# Substitutions in a minibinder against a SnoaL-like polyketide cyclase

The target is a SnoaL-like polyketide cyclase from Micromonosporaceae: MNDVEAAARRFIADVWNAQREESAYELVAAGCPGLGGTGPEAALAWHRQRRAAFPDLRYKIVDVLAADGRVAVRWRAAGTQTGPFGPVPPTGRVASFSGATFLRFDSAGRIVDVWHATELFQLLQQLGVEMLPPVTGP

The starting design is a 64-residue minibinder: SQLEADKAELRKIGRQIEETKDKMAADMASDDDAANDKLEALQITLHYLRHEYAKLARKVKRNQ

Predicted starting complex, target first:
């Protein structure tokens, strides 16, 4: 069980922070669901979208819980939005935001599931996107 | 005119908002676990479109 916590920490350090994408092929199982498919490439897609928007993005792990082949990571991130973030055009703004990532491991110690949550209100507000009540339209 | 172009853009953004809401509703009905990343992207899109709609609506109101 220490092994899965170490693997989760390595995934964030190597793949997200250091951008060593080959580590994803070591850590992620071929069947792991992700953005647009399965496997290491699909798991990379989530991070790549954020890295494209925030090329200087840095993550800090603030808490980790590990049990029964599962790891939950609470993290903080910061970066400067110099690329598009979905439909949000580059703003040049610095954003600091938080999230959580849940990982499940198989018996071989590879990631078979990844789930992310981002505090989107915190992020979008800092990019200048107001979180307004629903539009009552013309 | 610019006013008529802005009104047309409001209608376009409004349609995009409704389309995004429809996609989110369809996603919520799905049992597909891979939908988590798709839902996050839809939430970002919805909030951005609402922001843009509100900005343009205020501009149109001022120019009438």
């Amino acid at each position: 069980m220490n092994d899965v916590e170490a693997a989760a920490r390595r995934f964030i350090a190597d793949v997200w922070n250091a951008q060593r994408e080959e580590s994803a092929y070591e850590l992620v199982a071929a069947g792991c669901p992700g953005l647009g498919g399965t496997g290491p490439e699909a798991a990379l897609a989530w991070h790549r979208q954020r890295r494209a928007a925030f090329p200087d993005l840095r993550y800090k792990i603030v808490d980790v819980l590990a049990a029964d082949g599962r790891v939950a990571v609470r993290w903080r991130a910061a970066g400067t939005q110099t690329g598009p973030f979905g439909p949000v055009p580059p703003t040049g703004r610095v954003a600091s935001f938080s999230g959580a990532t849940f990982l499940r491991f198989d018996s071989a110690g590879r990631i078979v599931d990844v789930w992310h949550a981002t505090e989107l209100f915190q992020l979008l507000q800092q990019l200048g996107v107001e979180m307004l009540p629903p539009v009552t339209g013309p | 005119s610019q006013l008529e172009a802005d009104k047309a853009e409001l209608r376009k953004i409004g349609r995009q908002i409704e389309e995004t809401k429809d996609k989110m509703a369809a996603d919520m009905a799905s049992d597909d676990d891979a939908a988590n990343d798709k839902l996050e992207a839809l939430q970002i899109t919805l909030h951005y479109l609402r922001h843009e709609y509100a900005k343009l609506a205020r501009k149109v109101k001022r120019n009438q």

The binder meets the target mainly through its second helix. The site includes a region around target Leu35, Trp46 and Trp115, the charged Arg50, a nonpolar patch formed by Phe85, Pro87 to Pro89, Leu120 and Leu124, and a loop carrying Val129 to Met131. All structures and outcomes here are computed predictions, and none has been measured.

Each candidate is made from, and compared with, the parent sequence, meaning the best design so far. Substitutions always refer to the binder.

## The proline-rich loop and its surroundings

D37L+H47V+Y48I replaces Asp37, which lies against target Leu35, His47, which meets target Leu124 and Met131, and Tyr48, which covers target Pro87, Val88 and Pro89. The candidate is predicted to bind more weakly. It has no reliable bound pose, and the substitutions cannot be judged separately.

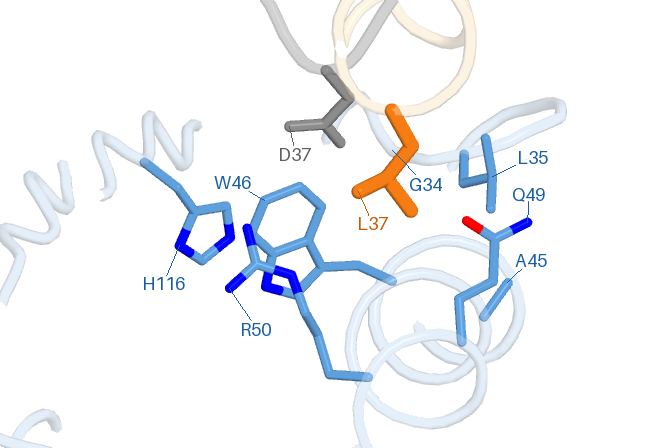
D37L near target Gly34, Leu35 and Trp46, with the old side chain gray, the new one orange and target residues blue. In every panel, a dashed line is a polar contact in that particular model; only those that persist from model to model count as bonds in the text.

Y48A removes the ring that rests on target Pro87 to Pro89. This is expected to reduce affinity, and the binder's placement becomes uncertain. Aromatic rings stack well against proline, and a methyl group probably cannot cover the same surface.

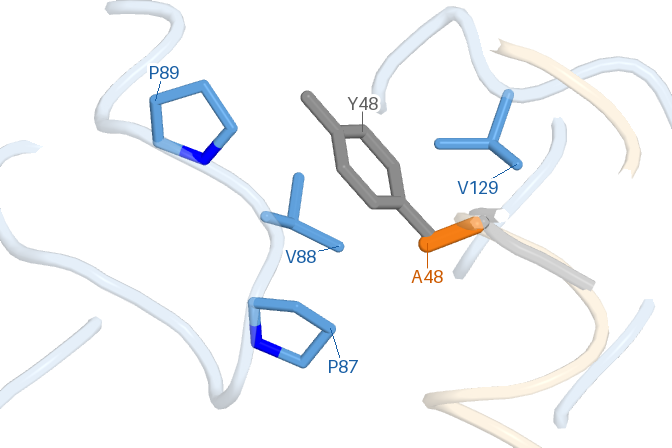
Y48A, overlaid on the parent pose, beside target Pro87, Val88 and Pro89.

Y48R puts a long, charged side chain where tyrosine meets the same loop. The modelled interaction gets weaker, with no dependable pose. Length alone apparently does not replace an aromatic face on this nonpolar surface.

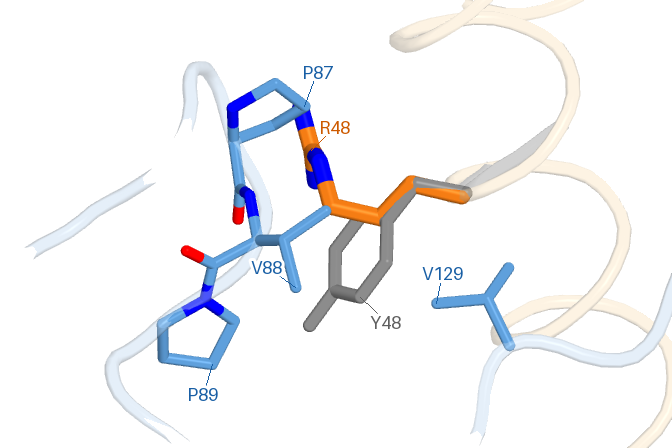
Y48R, overlaid on the parent pose, beside target Pro87 to Pro89 and Val129.

T45F enlarges a threonine that only grazes target Pro87. The substitution is predicted to be harmful. New contacts cannot be assigned, but phenylalanine may be too bulky for this edge of the interface.

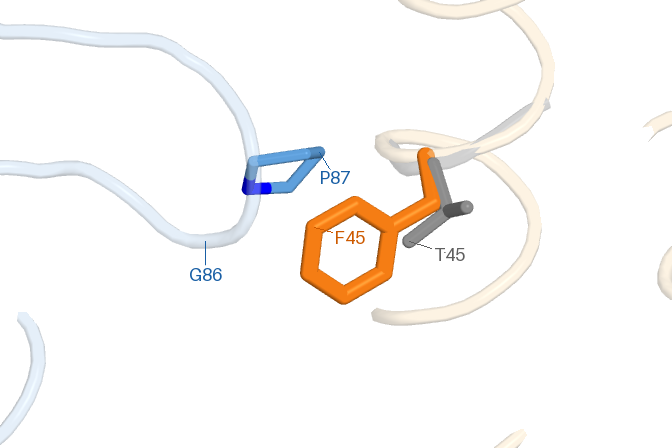
T45F, overlaid on the parent pose, next to target Gly86 and Pro87.

Y48N exchanges the ring on target Pro87 to Pro89 for a small amide. The modelled interface deteriorates and the pose is unresolved. As with alanine and arginine, lost ring packing is the likely cause.

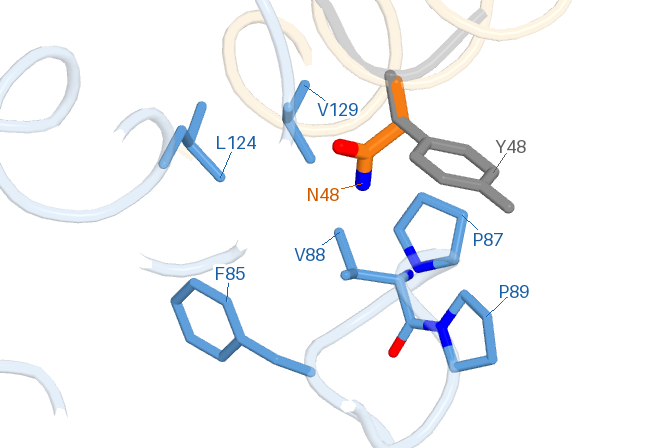
Y48N, overlaid on the parent pose, near target Phe85 and Pro87 to Pro89.

## The Trp46 region and the central patch

E40K+H51N alters Glu40, which forms a salt bridge with target Arg50, hydrogen-bonds to target Trp46 and Thr118, and touches target Leu120. It also replaces His51, which contacts target Val129 and the Glu130 backbone. The pair is expected to reduce affinity, so the starting design remains the parent sequence. No trustworthy pose emerges; lysine may repel target Arg50, although its effect is not isolated.

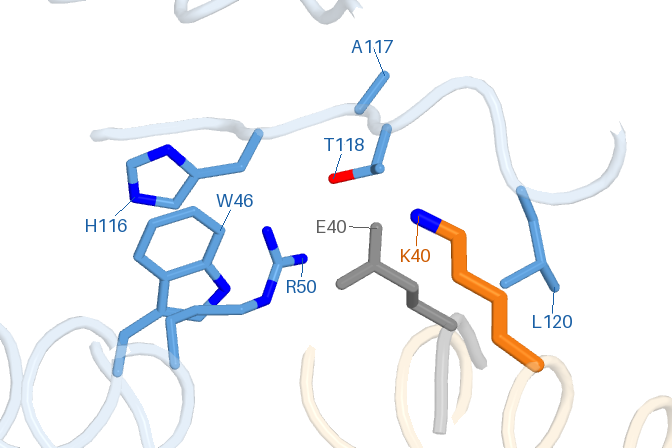
E40K among target Trp46, Arg50, Thr118 and Leu120.

N36Y+D37L+H47I changes Asn36, on target Trp115, Asp37, on target Leu35, and His47, on target Leu124 and Met131. The modelled interface improves greatly, and this candidate becomes the parent sequence. Tyr36 lies against target Trp115 and His116 and hydrogen-bonds to the backbone of Val114 and His116. Leu37 nestles against target Gly34, Leu35 and Trp46, while Ile47 keeps target Leu124.

Elsewhere, binder Asp33 reaches target Pro33, binder Glu40 loses its hydrogen bonds, and binder Gln43 leaves target Leu120. The added nonpolar burial and backbone bonding plausibly outweigh these losses, though this candidate alone cannot apportion the credit.

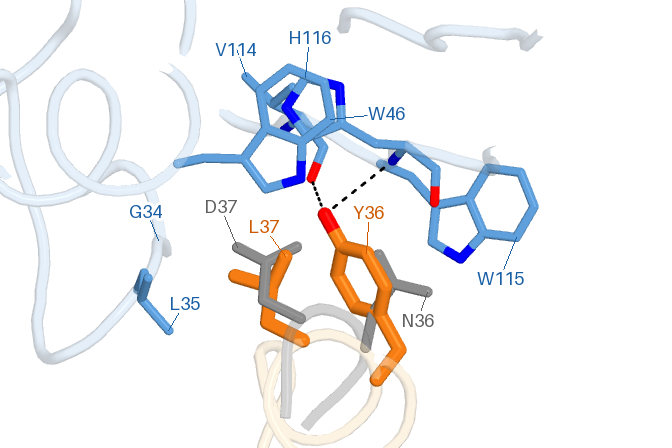
D37L and N36Y with target Gly34, Leu35, Trp46 and Val114 to His116.

L37D restores aspartate where leucine contacts target Gly34, Leu35 and Trp46. The candidate is predicted to bind more weakly. Asp37 only brushes target Gly34, and binder Tyr36 loses its bond to the target His116 backbone. This suggests that leucine contributes to the preceding gain by covering a nonpolar surface.

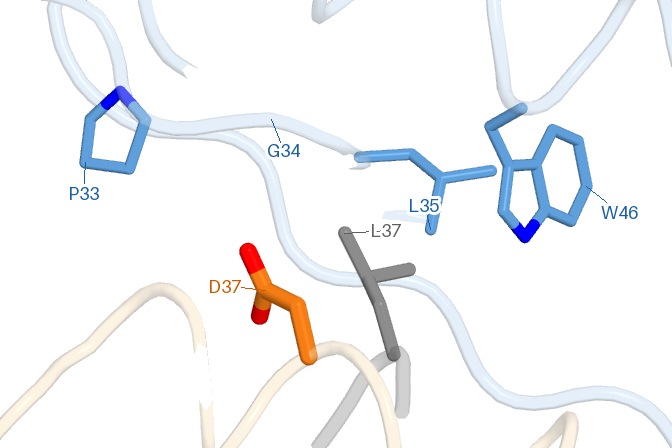
L37D beside target Pro33, Gly34, Leu35 and Trp46.

E18A+I44F replaces Glu18, a first-helix residue touching target Pro138, and Ile44, seated among target Phe85, Pro87 and Leu120. The modelled interaction gets much weaker, and the binder cannot be placed reliably. Phenylalanine may overfill the central patch, but the loss of Glu18 could also matter.

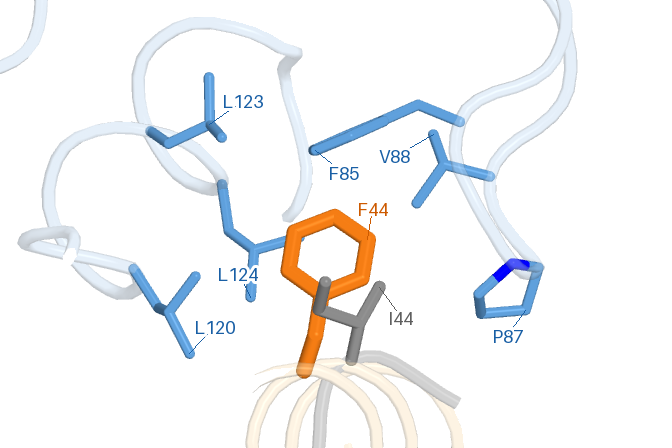
I44F among target Phe85, Pro87, Leu120 and Leu124.

## The Glu130 loop

H51S shortens the histidine that touches target Val129 and hydrogen-bonds to the Glu130 backbone. It is expected to enhance affinity and is carried forward. Ser51 keeps both interactions and also packs against target Glu130, as does binder Lys55. The smaller side chain may let the loop settle closer.

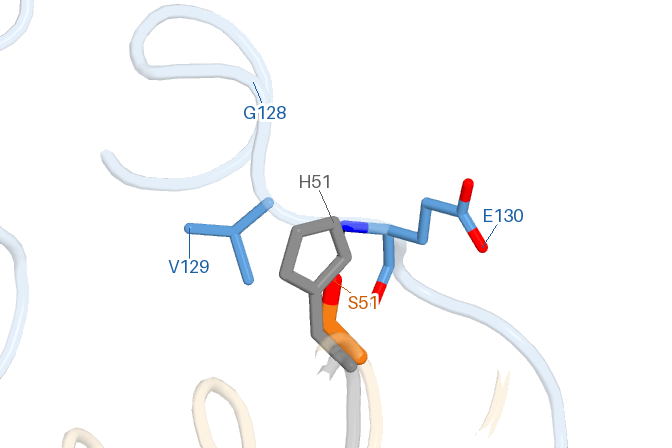
H51S against target Gly128, Val129 and Glu130.

Y48V+S51R changes the tyrosine on target Pro87 to Pro89 and the serine on target Val129 and Glu130. The combination is predicted to be very harmful and yields no credible pose. Losing the ring fits the earlier results at position 48, and arginine may add crowding.

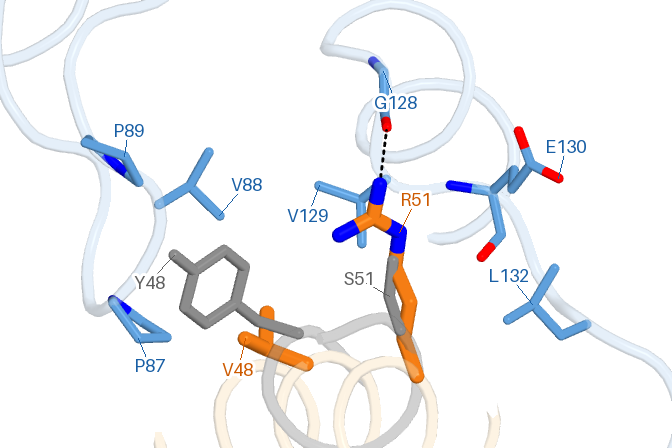
S51R and Y48V near target Pro87 to Pro89, Val129 and Glu130.

L37E+S51T replaces Leu37, here against target Gly34 and Leu35, and Ser51, on target Val129 and Glu130. The modelled interface deteriorates sharply, leaving the contacts undefined. A carboxylate probably suits the surface facing position 37 poorly, and branching at 51 may also interfere.

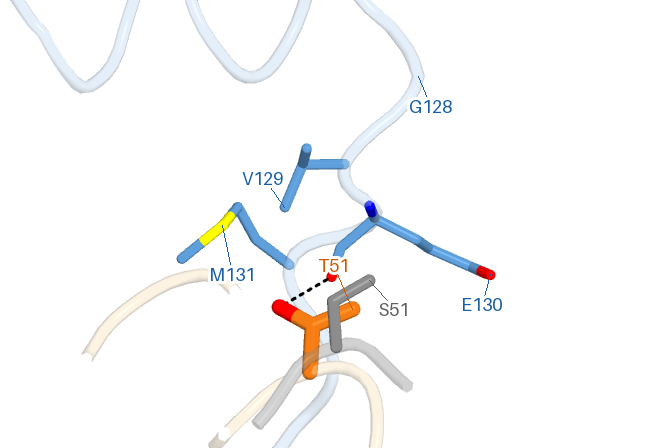
S51T beside target Gly128 to Met131.

## The Pro33 loop and contacts along the second helix

D33P alters a binder loop residue that touches target Pro33. The candidate is predicted to bind more tightly and becomes the parent sequence. The new proline touches the same target residue, so contacts do not explain the gain. It may stiffen the turn into the second helix.

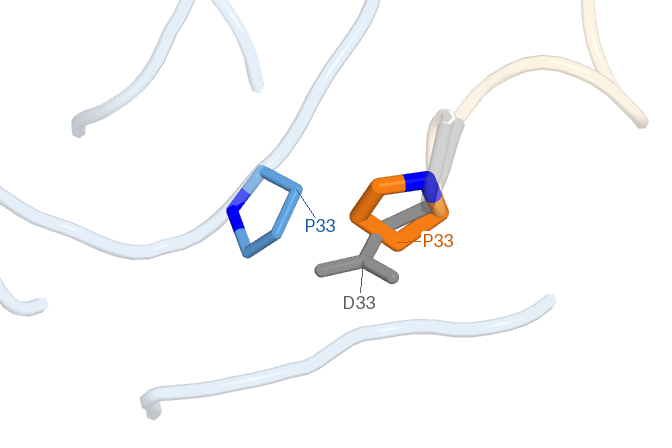
Binder substitution D33P opposite target Pro33.

K38Y+E40Q+I47A changes Lys38, which skims target Leu35, Glu40, which pairs with target Arg50 and touches Leu120, and Ile47, which meets target Phe121, Leu124 and Met131. It is expected to reduce affinity substantially. Tyr38 contacts target Leu35 and bonds to the Gly36 backbone, Gln40 bonds to the target His116 backbone, and Ala47 retains only target Met131. The new bonds apparently do not repay the lost salt bridge and packing.

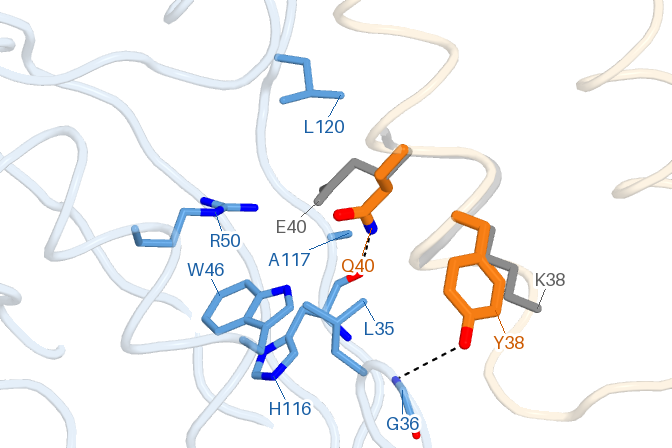
E40Q and K38Y with target Leu35, Gly36, Arg50 and His116.

R50A truncates the binder's own Arg50, which has only marginal contact with target Leu132. The modelled interaction gets far weaker. Ala50 makes no persistent target contact, but so small a difference does not explain the result. Arginine might support the binder's fold or charge balance.

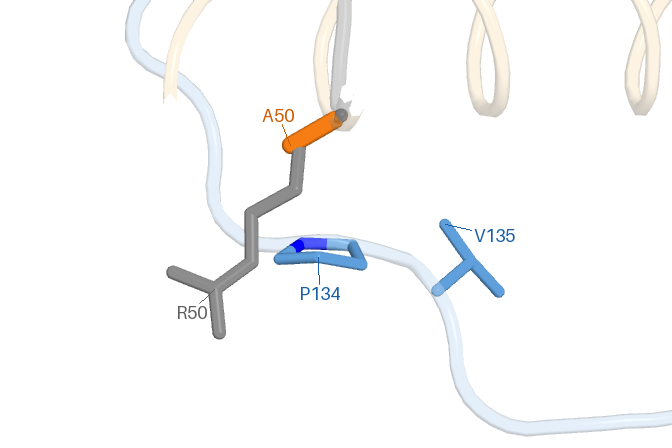
Binder substitution R50A near target Pro134 and Val135.

L37D, now alongside binder Pro33 and Ser51, again removes the leucine on target Gly34, Leu35 and Trp46. This candidate is predicted to bind much more weakly. Asp37 scarcely reaches target Gly34 and Leu35, binder Ala34 leaves target Gly34, and binder Tyr36 loses its hold on target His116. Leucine seems to help seat its neighbours.

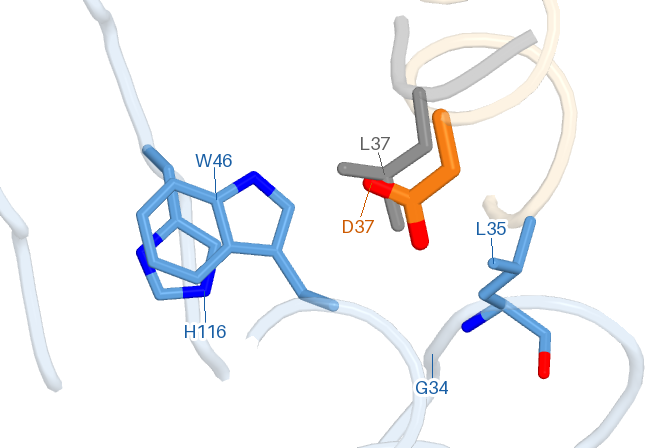
L37D with target Gly34, Leu35, Trp46 and His116.

D27V+I47H changes Asp27, a first-helix residue without stable target contact, and Ile47, on target Phe121, Leu124 and Met131. The pair is predicted to be helpful, and both are kept. Val27 also lacks stable contact, His47 meets only target Leu124 and Met131, and binder Tyr36 loses its bond to target His116. These contacts do not account for the gain, and neither substitution can be credited alone.

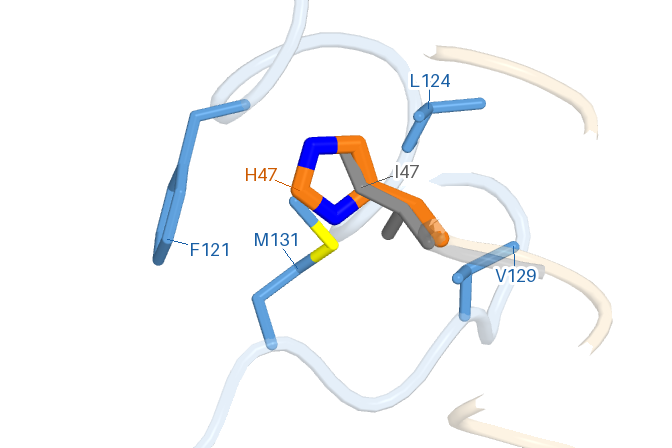
I47H among target Phe121, Leu124, Val129 and Met131.

Y36H+E40I+S51H replaces the tyrosine on target Val114 to His116, the glutamate paired with target Arg50, and the serine on target Val129 and Glu130. The modelled interface deteriorates severely, with no reliable pose. Isoleucine cannot form the salt bridge, His36 may fall short of the target backbone, and His51 reverses an earlier gain, so each could contribute.

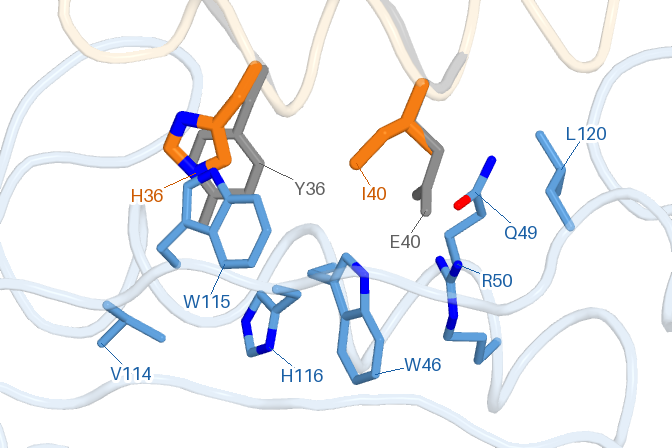
E40I and Y36H, overlaid on the parent pose, near target Arg50 and Val114 to His116.

L37D, in the parent sequence carrying Val27 and His47, replaces the leucine against target Gly34, Leu35 and Trp46. It is expected to reduce affinity. Asp37 retains only target Leu35, binder Tyr36 loses its bond to target Val114, and binder Lys38 leaves target Leu35. Nonpolar packing here again appears to support nearby contacts.

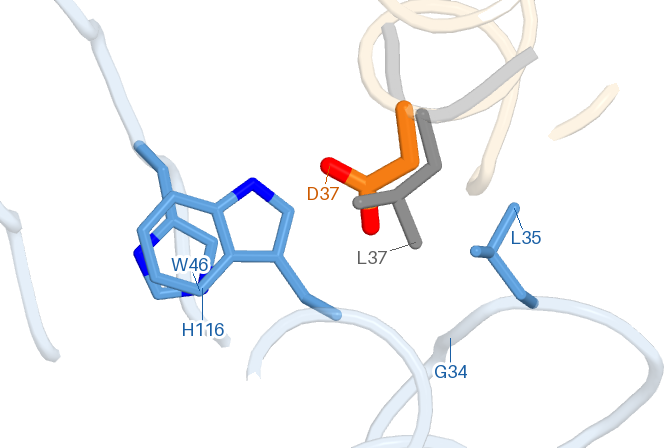
L37D beside target Gly34, Leu35, Trp46 and His116.

## The whole interface

The best design carries D27V+D33P+N36Y+D37L+H51S, has a confidently modelled interface, and is predicted to bind much more tightly than the start: SQLEADKAELRKIGRQIEETKDKMAAVMASDDPAAYLKLEALQITLHYLRSEYAKLARKVKRNQ

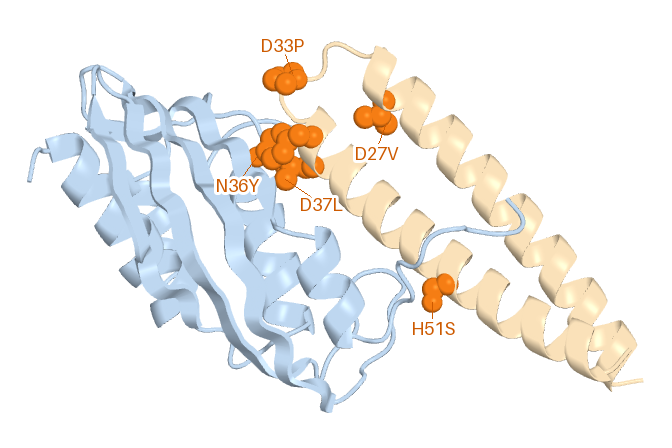
The final complex, with the target pale blue, the binder pale orange and side chains that differ from the start as orange spheres.

The predictions favor a helix that covers the target's nonpolar surfaces and hydrogen-bonds to its exposed backbone. The clearest preferences are leucine at binder position 37, against target Leu35 and Trp46, and tyrosine at 48, on the target's proline-rich loop. Single substitutions also support a small serine at 51, beside the target Glu130 backbone, and proline at 33 and arginine at 50, although contacts explain neither of the latter two.

Evidence from combined substitutions is less direct. It favors tyrosine at 36 along target Val114 to His116, glutamate at 40 opposite target Arg50, and isoleucine at 44 in the central patch. Position 47 accommodates histidine or isoleucine against target Leu124. The predictions disfavor an acidic residue at 37, loss of the ring at 48 and phenylalanine at 45, and, more tentatively, added bulk at 44 or loss of the negative charge at 40.